User: The target is Transcription regulator PadR N-terminal domain-containing protein.

Target sequence: MKIENTKAQMRKGVLEYCILSILRDEDAYVAEILDTLKDAKLLVVEGTIYPLLTRLKNAGLLSYRWEESTSGPPRKYYGLTETGKLFLKELSSTWDDLHNAVTKVTTKKTKQDE

Starting minibinder: GLEELRKKQFDAIMEADYRGDKQGVEDAIPNAYEENNKIAERKADEAKAEVEDDEDEEEADKEIQRLIEEYYAVADEAVEEYRRERRRR

A model of the two together, with the target as the first chain:
């Protein structure tokens, strides 16, 4: 088992939450989403961003429109649906619980008195 | 094929332009991208349906990314060909 595959799997579950959170603040196109993730040190291989966006759209959490450009090709401009906003609220709470649980399990506890 | 898709889209844009239908040209461009995006997403759903394990899922994701990029490029080629022909006039 290669460590890079394990790292990728660990990040995959969190990337969806991050993408939804980015789009809560403002609508964005793919390059802006990627820039935000890269700036936060979440190394997303460009070869996997579209599958994530497609899965979230098919689940009804995102929508897009083609944003026209006077000098270039139109681009998909993504935003949260109303369902996506409600889902994100639930996911934020679940994330807090998961974070606390994982921290409790993975951090050494202070030794009990003998 | 992809070449026939590109030619169909180029021809549709050129026909609207030849008729002087400015709104038709403006509509045909984003329509080409949306049509191709729908085709790529259908093929992506088919690839995803064949996934059985984590390694297969990762390979499917790479193929899905490539499909979406490929079909976007086909629409882009049709539109770029139209824009080159318009400039020659």

All structures and binding outcomes here are computed predictions, and none has been measured.

What does R83Q do? R83, in the binder's helix 3, only grazes target G72.

Advisor: Predicted affinity is lower, so the starting design remains the incumbent. The variant has no reliable bound pose, and so faint a contact does not explain the loss.

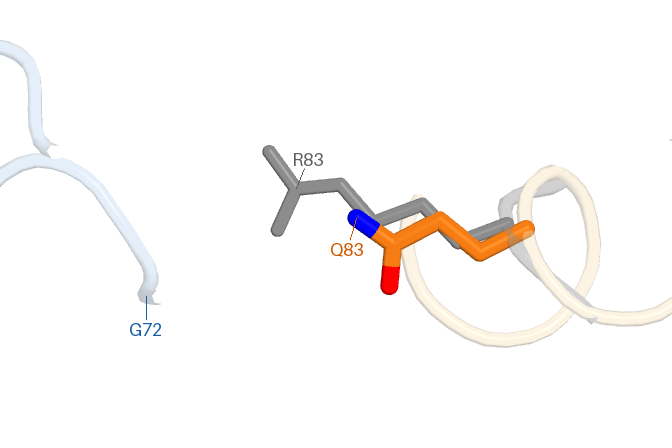
R83Q overlaid on the incumbent's pose near target G72, with the old side chain gray, the new one orange and target residues blue. The close-ups each come from a single predicted structure, whose polar contacts are dashed; the text goes by what most predictions agree on, which may be fewer bonds.

User: And P30F? In helix 2, P30 makes no consistent contact with the target.

Advisor: This design is expected to be a weaker binder and is dropped. Its placement on the target is uncertain, leaving the cause open.

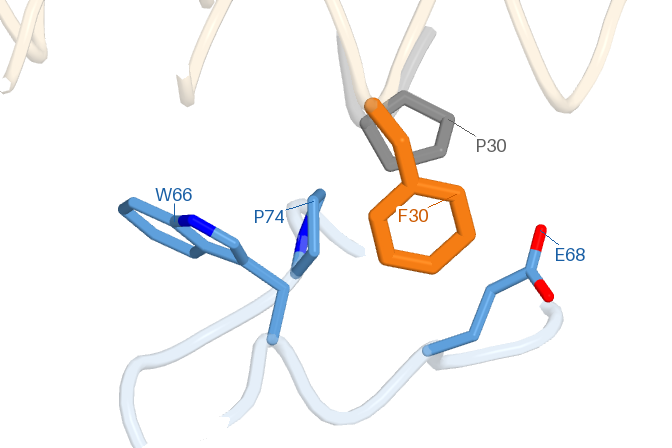
P30F overlaid on the incumbent's pose, with target W66, E68 and P74.

User: Y72 in helix 3 rests against target W66 and P73 and hydrogen-bonds to the P74 backbone. What about Y72E?

Advisor: The replacement is predicted to be damaging, and no dependable pose emerges. A short, charged glutamate is probably a poor substitute for an aromatic ring against tryptophan and proline.

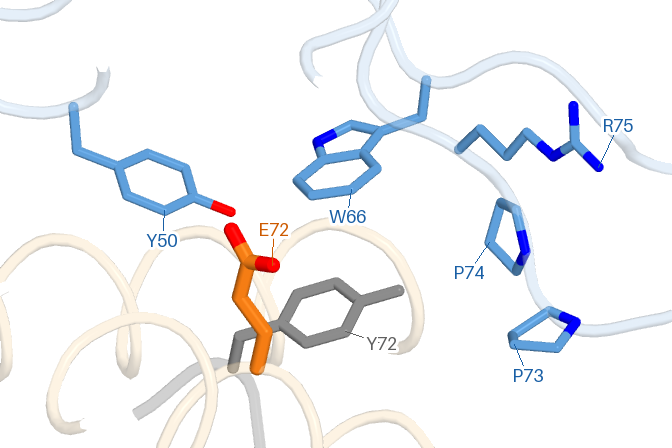
Y72E with target Y50, W66, P73 and P74.

User: E41 in helix 2 forms a salt bridge with target K57. How does E41D fare?

Advisor: The modelled interface deteriorates, and the new contacts cannot be assigned. Aspartate keeps the charge but is one carbon shorter, so reach may matter here.

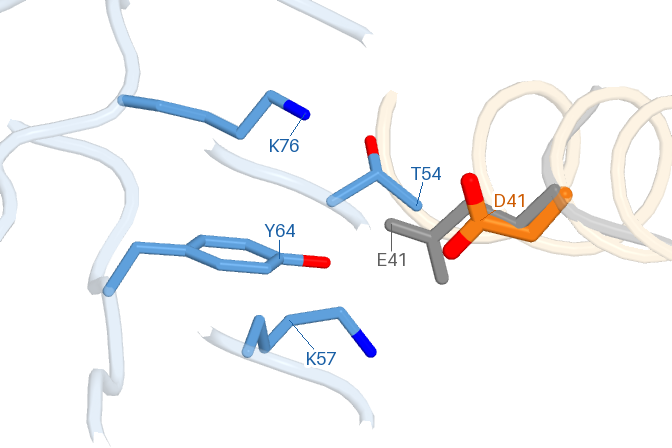
E41D overlaid on the incumbent's pose, with target K57, Y64 and K76.

User: What about Y33L? This helix 2 tyrosine lies against target W66, P73 and P74.

Advisor: Predicted affinity falls, with no convincing bound arrangement. Leucine is hydrophobic, but it may lack the broad, flat face that these target rings favor.

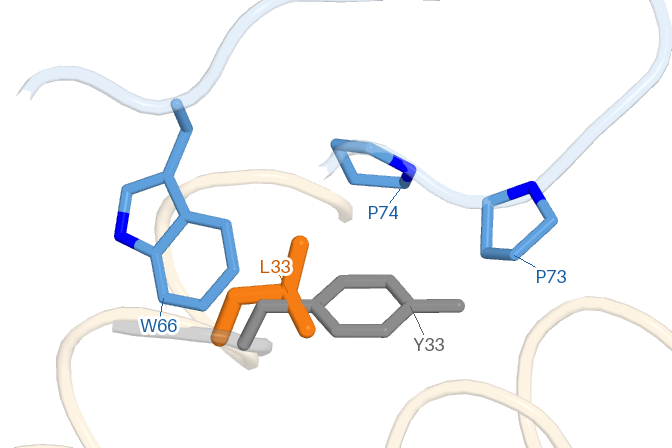
Y33L overlaid on the incumbent's pose, with target W66, P73 and P74.

User: D61 in helix 3 makes salt bridges to target K12 and R55 and touches P51. What does D61L do?

Advisor: A weaker binder is expected, and its pose is unresolved. Leucine cannot pair with either positive charge, which likely outweighs any packing it offers.

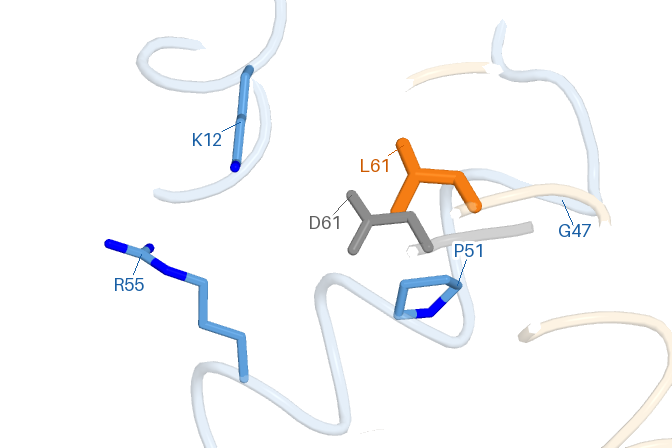
D61L with target K12, P51 and R55.

User: Q65 in helix 3 hydrogen-bonds to the backbone of target Y50 and sits against Y50 and P51. What about Q65R?

Advisor: Predicted affinity is lower, without a trustworthy pose. Arginine may be too long to preserve that close backbone interaction.

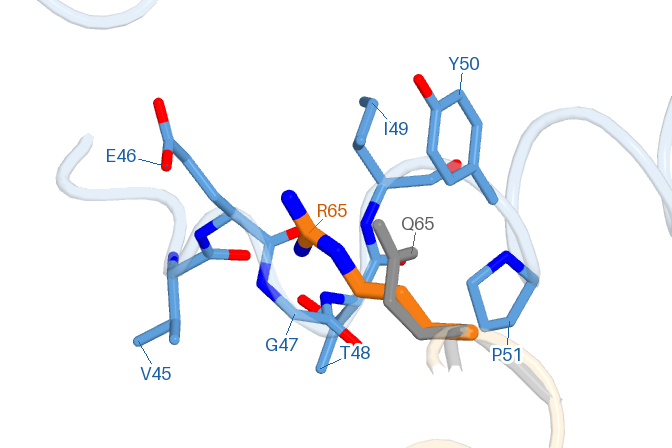
Q65R overlaid on the incumbent's pose, with target residues V45 through P51.

User: And Q65M, replacing that same glutamine?

Advisor: It too is predicted to be damaging, so the starting design is still the incumbent. The geometry is uncertain, but methionine is similar in size and cannot donate a side-chain hydrogen bond, suggesting that the amide matters.

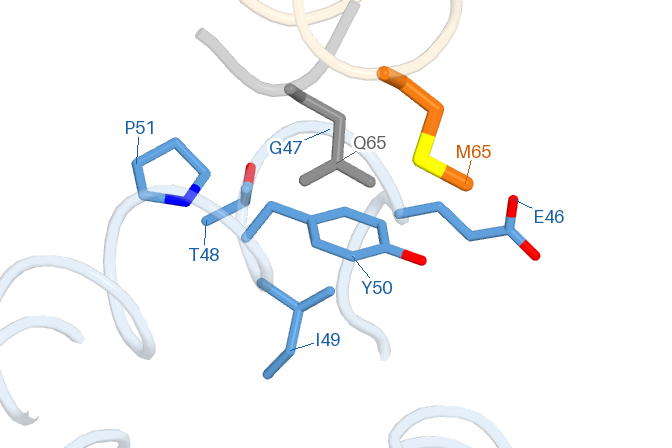
Q65M with target residues E46 through P51.

User: E34 in helix 2 hydrogen-bonds to target Y64 and W66. What happens with E34V?

Advisor: The modelled interface improves, and this design becomes the incumbent. V34 rests on target W66, whose ring plausibly suits a compact nonpolar neighbor. Other shifts may contribute: binder E41 trades its salt bridge with target K57 for one with K76, and gains packing and a hydrogen bond with target Y64. Binder Y33 and Y72 lose contact with W66.

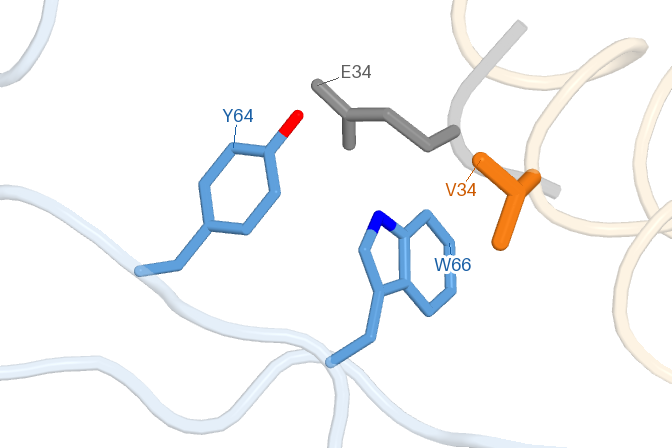
E34V with target Y64 and W66.

User: Binder Q65 now hydrogen-bonds to the backbone of target G47, I49 and Y50, still touching Y50 and P51. What about Q65E?

Advisor: Predicted affinity is far lower, and no reliable pose remains. Glutamate keeps the shape but loses the donor and adds a charge. Together with arginine and methionine, this points to a need for the neutral amide.

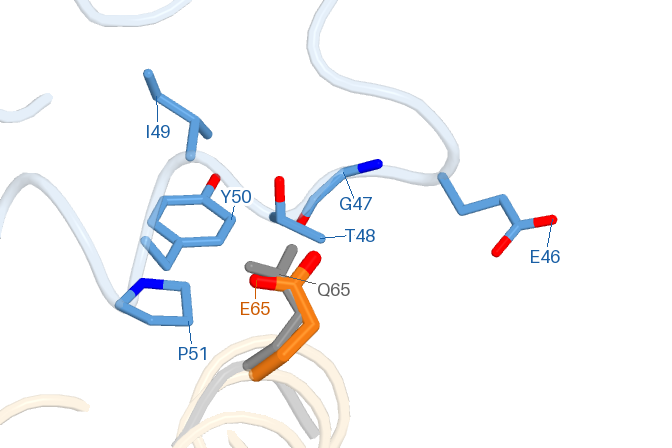
Q65E with target residues E46 through P51.

User: In the incumbent, P30 touches target P74. How does P30I compare?

Advisor: It is predicted to be tolerated, with no clear gain, so proline stays. I30 meets target E68 instead, and binder Y33 regains target W66, apparently an even exchange.

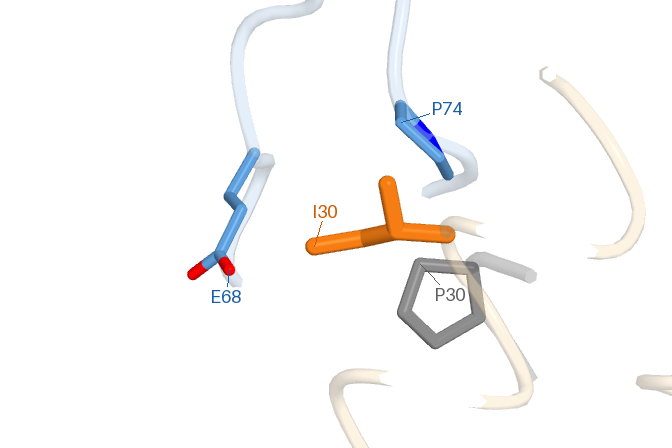
P30I with target E68 and P74.

User: What about V34W, where the valine sits on target W66?

Advisor: This is expected to be a much weaker binder. Its contacts cannot be read with confidence, but tryptophan is probably too bulky for a space that accommodates valine or glutamate.

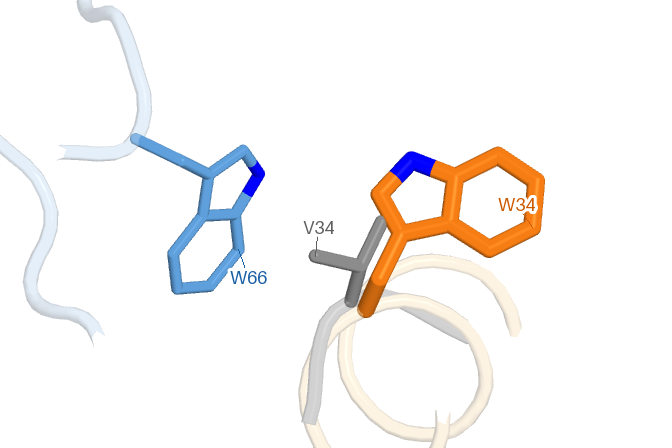
V34W overlaid on the incumbent's pose, with target W66.

User: I64 in helix 3 leans on target P51. What does I64Y do?

Advisor: The modelled interface deteriorates sharply, with no well-defined pose. The longer, rigid tyrosine may not fit where isoleucine does.

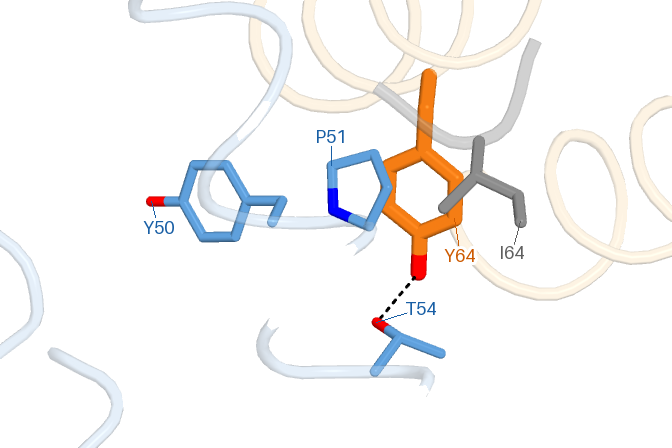
I64Y with target Y50, P51 and T54.

User: K48 in helix 2 lies near target R55, which is also positive. What about K48L?

Advisor: Predicted affinity is higher, making E34V+K48L the incumbent. L48 only brushes target T54, R55 and N58, while binder E57 gains packing against R55. The benefit likely comes more from removing repulsion than from leucine's own contacts.

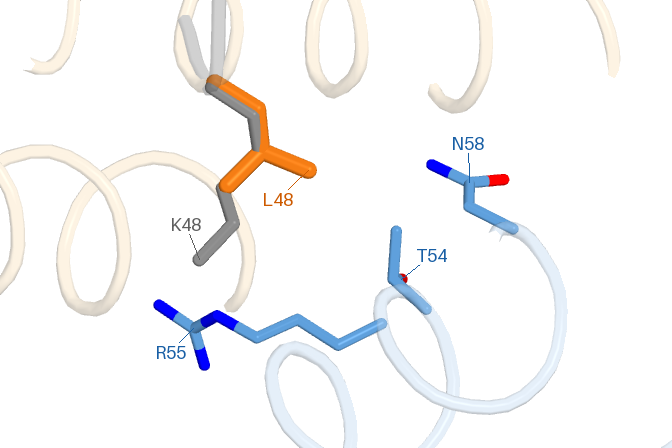
K48L with target T54, R55 and N58.

User: I68 in helix 3 contacts target Y50. How does I68F fare?

Advisor: The replacement is predicted to be advantageous and joins the incumbent. F68 still meets target Y50, which gains contact with binder I64 and loses it with binder E69. Binder E41 moves its salt bridge from target K76 back to K57 and packs there, and binder N37 loses its hydrogen bond to target Y64. Pairing aromatic rings may explain the gain, though these shifts could contribute.

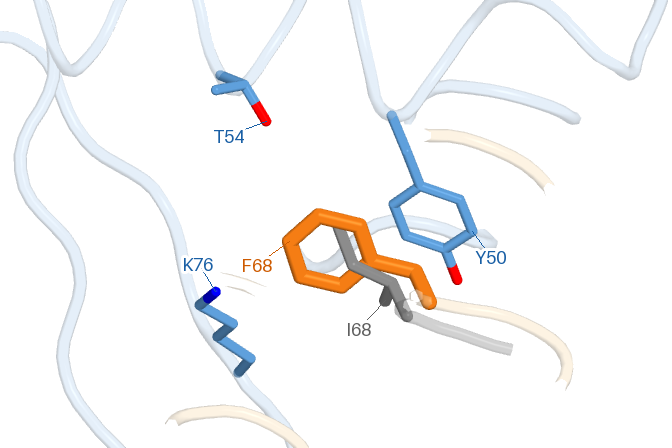
I68F with target Y50, T54 and K76.

User: What does P30F do in this incumbent, where P30 rests on target P74?

Advisor: Predicted affinity is about unchanged, so the incumbent stays. F30 reaches target W66, E68 and P74. Binder Y33 regains target W66, and binder N37 its hydrogen bond to target Y64. However, binder Y72 loses target P73, and binder E41 leaves target K57 for K76. Gains and losses seem to cancel. The same replacement is predicted to harm the starting design, so its effect appears to depend on context.

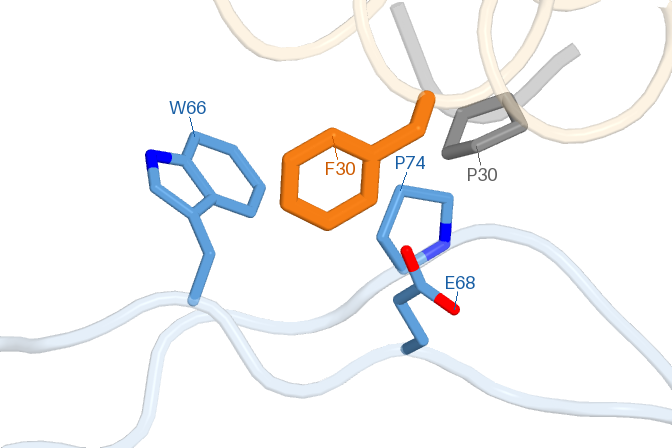
P30F with target W66, E68 and P74.

User: Which design is best overall, and what does this target want?

Advisor: E34V+K48L+I68F is expected to be a far stronger binder than the start, and its interface is confidently modelled.

Its sequence: GLEELRKKQFDAIMEADYRGDKQGVEDAIPNAYVENNKIAERKADEALAEVEDDEDEEEADKEIQRLFEEYYAVADEAVEEYRRERRRR

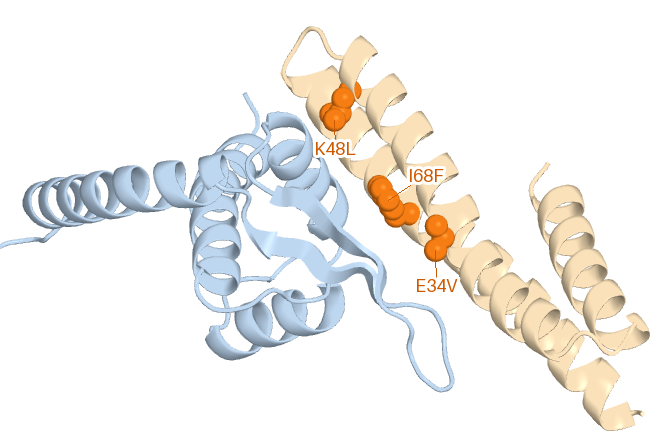
The whole final complex, with the target pale blue, the binder pale orange and side chains that differ from the start as orange spheres.

The predictions favor an interface built on binder helices 2 and 3. For packing, they prefer compact, nonpolar V34 on target W66, I64 and aromatic F68 around target Y50 and P51, and aromatic Y33 and Y72 at the target's P73–P74 loop. For polar contacts, they prefer the neutral amide of Q65 against the target backbone, acidic D61 alongside E57 facing target K12 and R55, and the full reach of E41 toward target K57 and Y64.

They disfavor a positive charge at binder position 48, large rings at 34 and 64, and loss of the amide at 65. They also favor keeping binder R83, for unclear reasons, and show no gain from the larger hydrophobic residues tried at position 30.